The target is a bacterial protein domain with a thioredoxin-like fold. The binder, an antibody Fv, meets it at a charged loop and the neighboring helix and strand. All structures and binding outcomes here are computed, and none comes from an assay.

Target sequence: MHITFVKKILANGEPCQKCADVEKQLVKSGNMGRISETLIADERDPDSAGMVLAKELEVQRAPFFVVDHENGEEKVYTVYFKFAKEVLGKESSSVDKGKETLNDNPDLDFI

Starting design: VH: EVQLQQSGPVLVKPGASVKISCKASGYNFLDSAIHWVRQSNGKSLEWIGRISPNLGLTSYKHNFKDKASLTVDKSSSTAYMELHSLTSEDSAVYYCARGSFDYWGQGTTLTVSS VL: QAVVTQESALTTSPGETVTLTCRSSTGAVTTSNYANWVQEKPDHLFTGLIAGTSYRVPGVPARFSGSLIGDKAALTITGAQTEDEAIYFCALYHNDLWVFGGGTKLTVL

Predicted complex (target, then binder):
Amino acid sequence: MHITFVKKILANGEPCQKCADVEKQLVKSGNMGRISETLIADERDPDSAGMVLAKELEVQRAPFFVVDHENGEEKVYTVYFKFAKEVLGKESSSVDKGKETLNDNPDLDFI
Amino acid sequence: EVQLQQSGPVLVKPGASVKISCKASGYNFLDSAIHWVRQSNGKSLEWIGRISPNLGLTSYKHNFKDKASLTVDKSSSTAYMELHSLTSEDSAVYYCARGSFDYWGQGTTLTVSS
Amino acid sequence: QAVVTQESALTTSPGETVTLTCRSSTGAVTTSNYANWVQEKPDHLFTGLIAGTSYRVPGVPARFSGSLIGDKAALTITGAQTEDEAIYFCALYHNDLWVFGGGTKLTVL
């Protein structure tokens, strides 16, 4: 299983806040090590790796995750709590449960 | 320190093919495209094409589609441009540049002479 | 197809503000054209100044700024210095392709 994490950098060079928050949750929950590759969708560069991948997959929001399974199935997650439940495996940490409980609004930035 | 190191100058006869290298260091090679640009006789810059190293996707200016072929070797962080069917009109200095044109290689002088 | 046009030459003096422009034959330049500004100094020394219309590349002096002015991309040098004498190129993004302008030779006297 290969997991790609795509996060956005804004036109002013600053990190996307929602992307930074998701990354902090990944680190605090001990799940950052399960990410195989991190790509940057840089709003200053249409050829940045994350922008190219978002365009290929027709993804309009960041952050997002791309999960490639050994059977060749590819699945895109634009909602963190769904990715956490389905891929990271159950709500085993208080951070994951807290995120799921607070999932009442999209926290995605538009690409 | 971001660096793009290009292969040395090349002298060839008309009709030959050449392959120019661009070795990247100081950043994650897969995060940014590599562009190729030429400058003939110190004149304006001409964009040739770019390659996205993570996906291998290329784009070329129309007049270079049959002239240039762009590839990468991810394991060595090196981009390549192969130029085909060279004529004296292809004599120029060729540059690689990183994604937002922020860092440039030192240039590779190509001379096509009979 | 797109033609990108810059002033061929401009002259300024130390301490003055000068603005270089970048026009597209296809219409107004917008943020979707990701205007980039590149400086060429003697012996083919190329460095990027501005990416994505207005983002100053790290290490570039604060006197350089990028913007959109009317239908054009613009590079403004506020308080020009003698070392700013160089050739300045813009590049515009059109339909998955990049097009360079002809370059502006800036003289600082």

Binder residues carry H: or L: for the heavy or light chain and are numbered sequentially along each; target residues have no prefix. Initially, the light chain covers the loop's Arg44 and Pro46, both chains meet Asp47, and CDR-H2 lies against the helix at Ala49, Leu53 and Glu56. Each variant is compared with the parent, the best design so far.

H:Ser52Val replaces a CDR-H2 serine that only grazes Asp47 and Val52. The prediction flags a possible affinity gain, and this variant becomes the parent. Valine nestles against Ala49 and Val52, and H:Leu57 now reaches Val52 too. Nonpolar contact with the helix apparently outweighs a lost backbone hydrogen bond from H:Asp31 to Ala49.

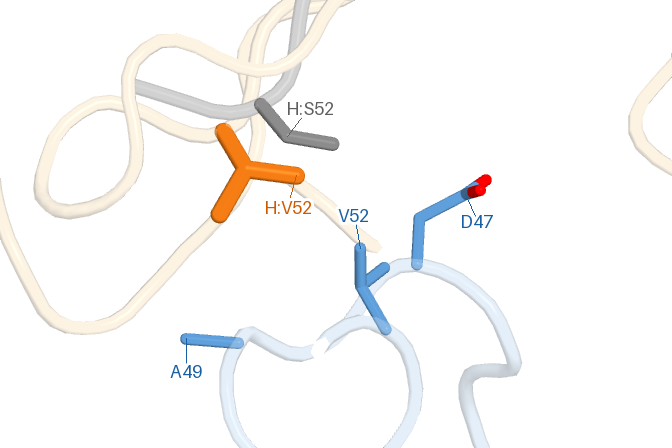
H:Ser52Val beside Asp47, Ala49 and Val52, with the old side chain gray, the new one orange and target residues blue. Throughout, dashed lines are the polar contacts of just the one model drawn; the text goes by what most predictions agree on, which may be fewer bonds.

L:Tyr34Phe + L:Ala51Leu + L:Tyr55Phe edits three neighbors of Arg44: L:Tyr34 also touches Pro46, framework residue L:Ala51 is at the margin, and L:Tyr55 makes a hydrogen bond. The modelled binder engages the target about as before, so the parent stays. All three new side chains touch Arg44, and the lost hydrogen bond seems dispensable or compensated.

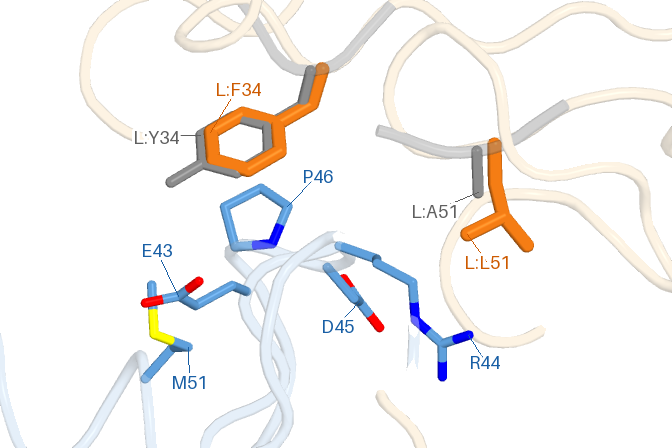
L:Tyr34Phe and L:Ala51Leu near Arg44 and Pro46.

H:Arg50Tyr + L:Ala51Gly + L:Gly52Ile changes Asp47's salt-bridge partner and two small residues skirting Arg44. Put simply, this binder is predicted to stick far less tightly. The complex is too uncertain for its contacts to explain why.

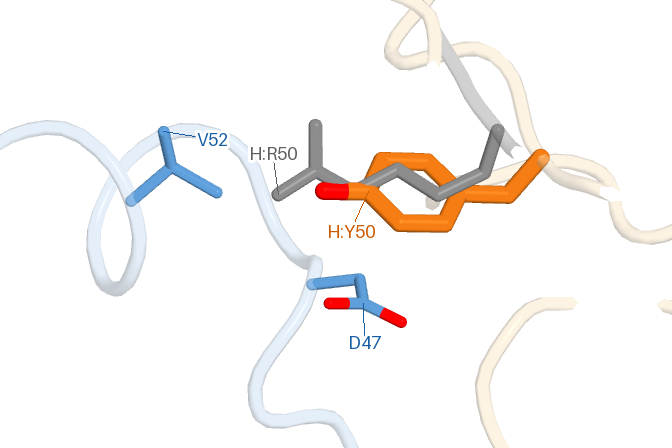
H:Arg50Tyr with Asp47 and Val52.

H:Arg50Asn + H:Leu57Ile + L:Gly52Ser alters the same salt bridge, a leucine on Val52 and the glycine near Arg44. So edited, the binder is expected to bind about as strongly, and the parent stays. Asparagine hydrogen-bonds to Asp47, isoleucine keeps Val52, and serine meets Arg44. A neutral donor can apparently stand in for the charge, at least in this combination.

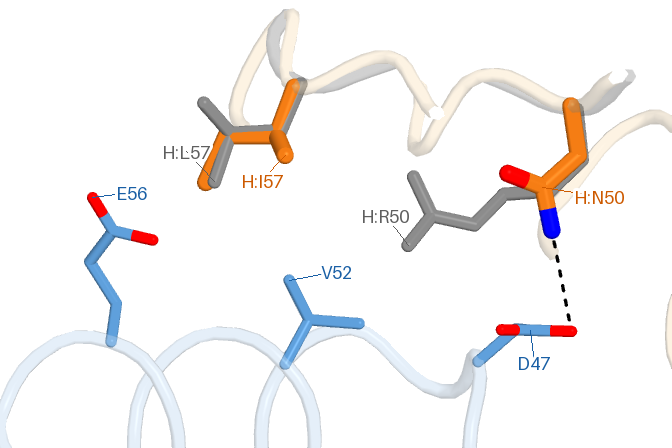
H:Leu57Ile and H:Arg50Asn near Asp47, Val52 and Glu56.

H:Val52Thr edits the valine resting on Ala49 and Val52. The computed flag is a possible affinity loss. Threonine keeps only Val52, and H:Asn54 loses touch with Leu39. Since threonine is shaped like valine, its hydroxyl probably suits this nonpolar patch poorly.

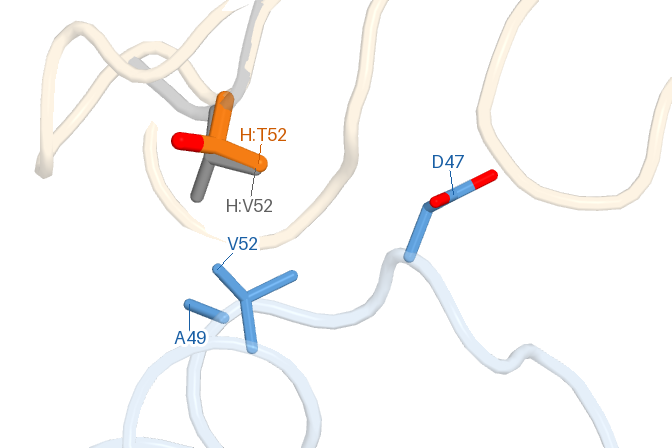
H:Val52Thr beside Ala49 and Val52.

H:Arg50His + H:Ser100His + L:Gly52Ile replaces Asp47's salt-bridge partner, a CDR-H3 serine brushing Asp45, and the glycine by Arg44. The binder is now predicted to bind much less readily. H:His50 touches Asp47 without a salt bridge, H:His100 meets Arg44 and Asp45, and L:Ile52 meets Arg44. Lost charge pairing or crowding of the loop could be responsible.

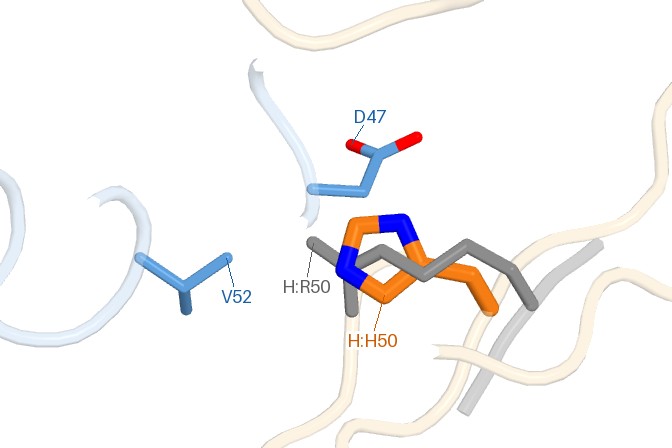
H:Arg50His with Asp47 and Val52.

H:Leu55Tyr + L:Tyr93Arg changes a leucine covering Ala49, Val52 and Leu53, and a CDR-L3 ring on Pro46. In short, the model has this binder sticking less tightly. Tyrosine hydrogen-bonds to Thr4 but keeps only Leu53 on the helix, while arginine retains Pro46 and forms a salt bridge with Asp47. The new polar bonds may not repay the lost nonpolar fit.

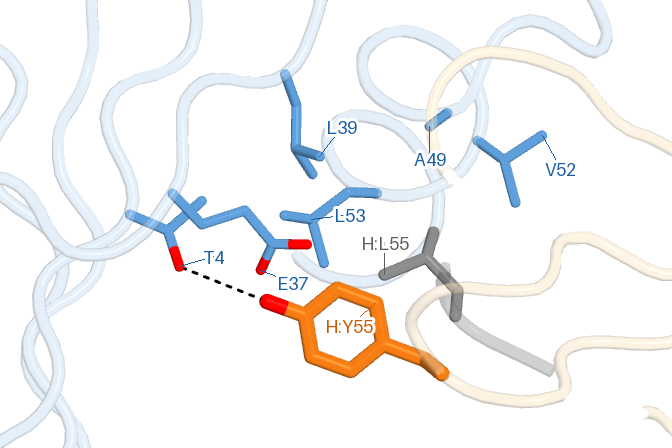
H:Leu55Tyr among Thr4, Ala49, Val52 and Leu53.

H:Ala33Ile + H:Arg50Tyr + L:Tyr93Arg edits two residues against Asp47 and the ring on Pro46. With these edits, binding is expected to be far weaker. No reliable arrangement emerges, leaving the cause unresolved.

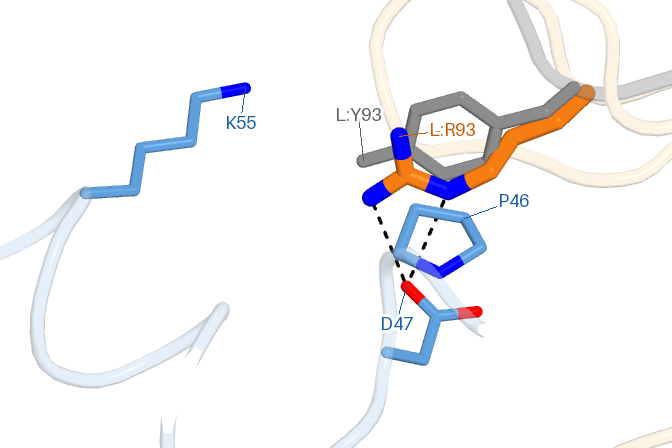
L:Tyr93Arg near Pro46, Asp47 and Lys55.

H:Arg50His + H:Leu55Tyr + L:Trp98Phe changes the salt bridge, the leucine on the helix, and a tryptophan that touches Pro46 and hydrogen-bonds to Asp47. The prediction flags a large affinity loss. Histidine hydrogen-bonds to Asp47 and tyrosine to the Ala49 backbone, but phenylalanine has no donor and keeps only Pro46. H:Leu57 also leaves Val52. Disturbing both of these Asp47 partners may be costly.

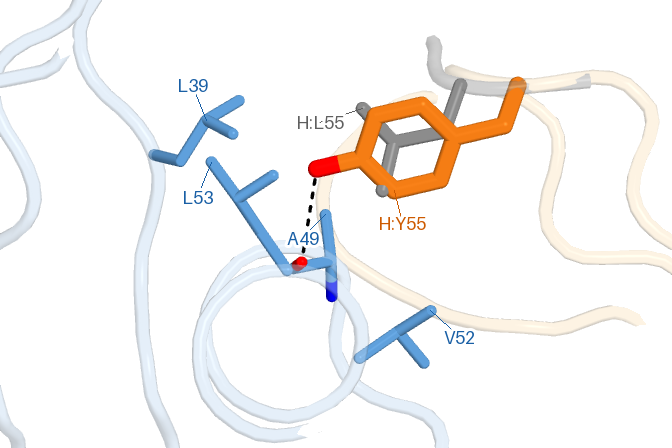
H:Leu55Tyr near Leu39, Ala49, Val52 and Leu53.

L:Tyr93Trp + L:Asp96Gly replaces the ring on Pro46 and an aspartate that, in this parent, forms a salt bridge with Lys55. The modelled binder binds about as readily, and neither edit is kept. Tryptophan still covers Pro46, while glycine makes no lasting contact, suggesting that this salt bridge adds little.

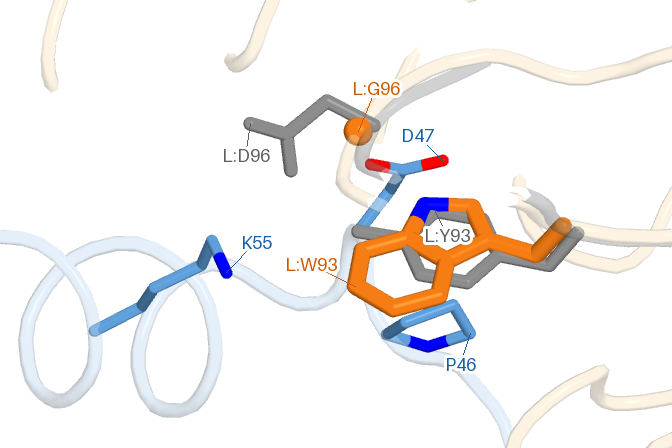
L:Tyr93Trp and L:Asp96Gly near Pro46, Asp47 and Lys55.

L:Tyr34Arg + L:Tyr93His edits both tyrosines on Pro46, the first also touching Arg44. Put simply, predicted binding hardly moves, and the parent stays. Both replacements keep Pro46, and arginine trades Arg44 for a hydrogen bond to the Glu43 backbone. Covering the proline may matter more than having tyrosines do it.

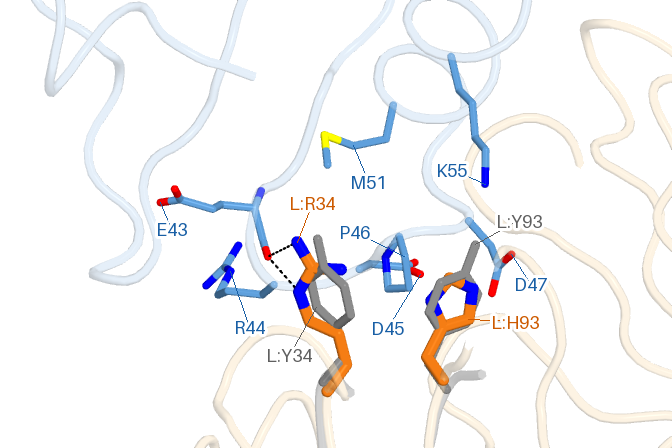
L:Tyr34Arg and L:Tyr93His near Glu43, Arg44 and Pro46.

H:Asn54Gln + L:Tyr55Arg changes an asparagine on Leu39 and the tyrosine hydrogen-bonded to Arg44. So edited, the binder is expected to bind more strongly, and it becomes the parent. The longer glutamine spans Leu39 and Ala49, while arginine only skims Arg44. Elsewhere, L:Tyr34 hydrogen-bonds to the Glu43 backbone, and L:Asn95 to Lys55 as the L:Asp96 salt bridge goes. Glutamine's reach may help, but neither edit is isolated.

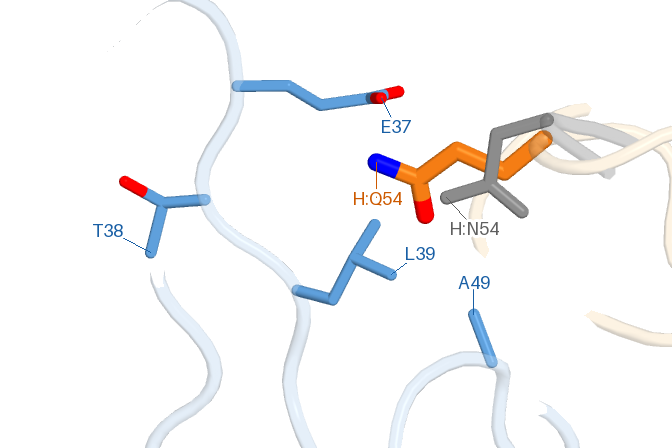
H:Asn54Gln near Thr38, Leu39 and Ala49.

H:Ser100Thr edits a serine with no stable target contact in this parent. The computed result suggests little effect on affinity, so serine stays. Threonine merely brushes Asp45, probably too lightly to matter.

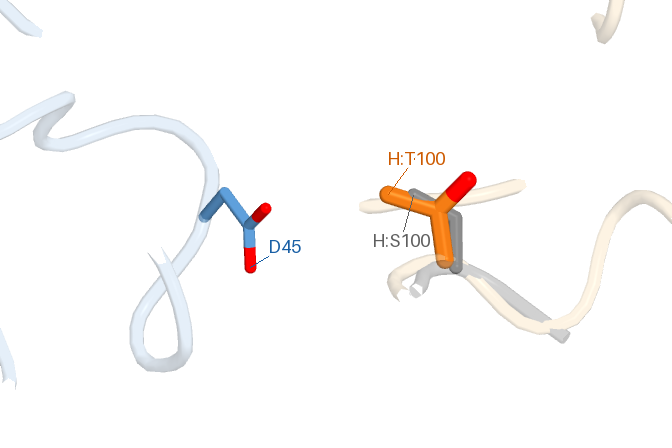
H:Ser100Thr near Asp45.

H:Gln54Tyr + L:Tyr93Leu replaces the glutamine spanning Leu39 and Ala49, and the ring on Pro46. The binder is now predicted to bind much less readily. Tyrosine reaches Thr4, Glu37 and Leu39, hydrogen-bonding to Thr4, and leucine keeps Pro46. However, H:Leu55 loses Leu39 and Ala49, and H:Arg50 fits less closely against Asp47. The bulky tyrosine may displace CDR-H2, though losing the light-chain ring could also hurt.

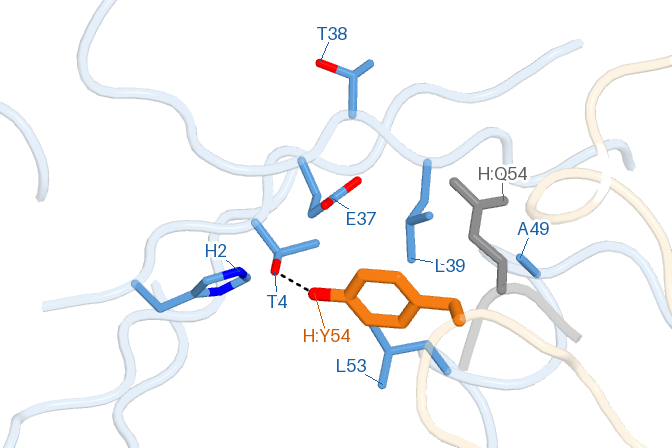
H:Gln54Tyr near Thr4, Glu37, Leu39 and Ala49.

H:Leu55Thr + H:Leu57Ile + L:Tyr34Phe edits a leucine on Leu39, Ala49 and Leu53, another on Val52 and Glu56, and the tyrosine touching Arg44, Pro46 and the Glu43 backbone. In short, the model has this binder sticking more tightly, and it becomes the parent. Threonine keeps only Leu39, isoleucine adds Leu53, and phenylalanine gives up the Glu43 hydrogen bond. H:Gln54 now hydrogen-bonds to the Thr38 backbone, perhaps because its smaller neighbor lets the loop settle.

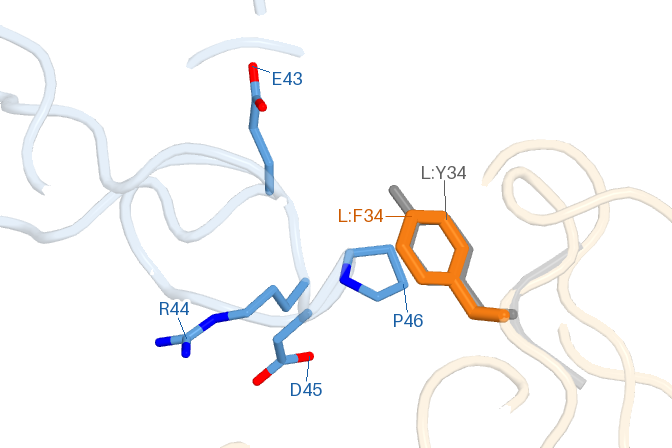
L:Tyr34Phe beside Glu43, Arg44 and Pro46.

H:Arg50Tyr + L:Phe34Trp changes the arginine pairing with Asp47 and touching Val52, and the ring on Arg44 and Pro46. With these edits, binding is expected to be weaker. Both rings keep those neighbors, and tryptophan hydrogen-bonds to the Glu43 backbone. The lost Asp47 salt bridge, which tyrosine replaces with no hydrogen bond, is a likely cause, and L:Asn95 also releases Lys55.

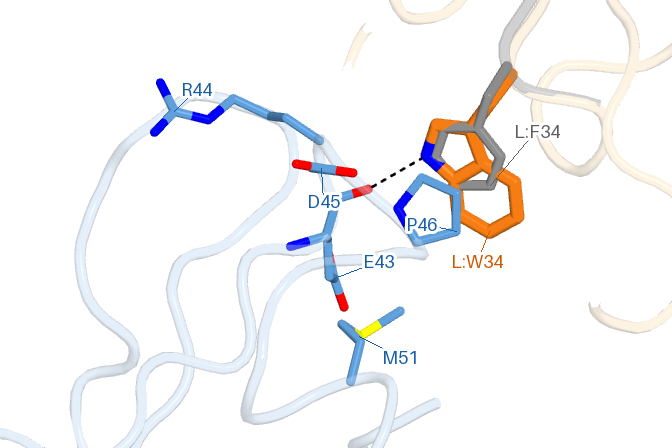
L:Phe34Trp beside Glu43, Arg44 and Pro46.

L:Phe34Tyr returns a hydroxyl to the ring on Arg44 and Pro46. The prediction flags no appreciable affinity change, so phenylalanine stays. The Glu43 hydrogen bond reappears without evident benefit, which suggests the earlier three-edit gain came from the heavy chain.

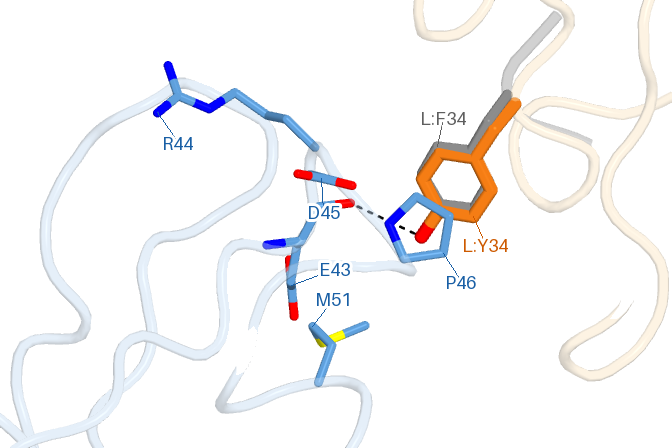
L:Phe34Tyr beside Glu43, Arg44 and Pro46.

The best design overall carries H:Ser52Val + H:Asn54Gln + H:Leu55Thr + H:Leu57Ile + L:Tyr34Phe + L:Tyr55Arg. It is predicted to bind far better than the start, with a confidently modelled interface.

Final design: VH: EVQLQQSGPVLVKPGASVKISCKASGYNFLDSAIHWVRQSNGKSLEWIGRIVPQTGITSYKHNFKDKASLTVDKSSSTAYMELHSLTSEDSAVYYCARGSFDYWGQGTTLTVSS VL: QAVVTQESALTTSPGETVTLTCRSSTGAVTTSNFANWVQEKPDHLFTGLIAGTSRRVPGVPARFSGSLIGDKAALTITGAQTEDEAIYFCALYHNDLWVFGGGTKLTVL

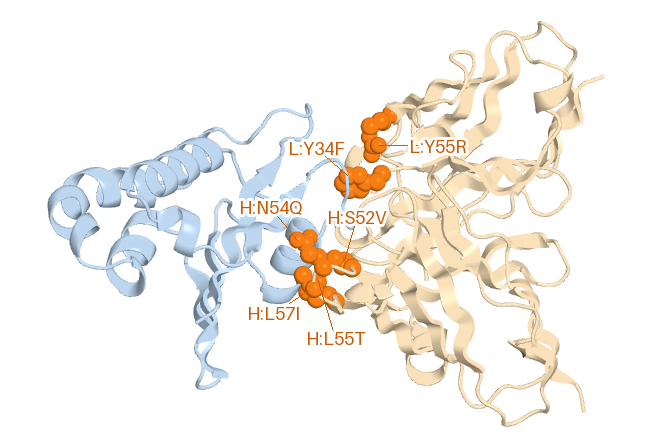
The final complex, with the target pale blue, the binder pale orange and side chains that differ from the start as orange spheres.

The predictions favor a binder that surrounds Asp47 with hydrogen-bond donors, here H:His35, H:Arg50 and L:Trp98. Asparagine appears tolerable at H:50, whereas every variant with tyrosine or histidine there fares worse, always alongside other edits. On the helix, they favor branched nonpolar side chains: valine at H:52, the clearest single gain, and isoleucine at H:57. Toward Thr38 and Leu39, they favor glutamine at H:54 beside a small threonine at H:55. Pro46 is well served by an aromatic ring at L:93 and a more permissive partner at L:34.

The predictions argue against a hydroxyl at H:52 and, less firmly because the edits come in groups, against tyrosine at H:54 or H:55, isoleucine at L:52, and arginine or leucine at L:93. Extra hydrogen bonds to Thr4 or Glu43 bring no evident reward, so preserving the fit around Asp47 and the helix comes first.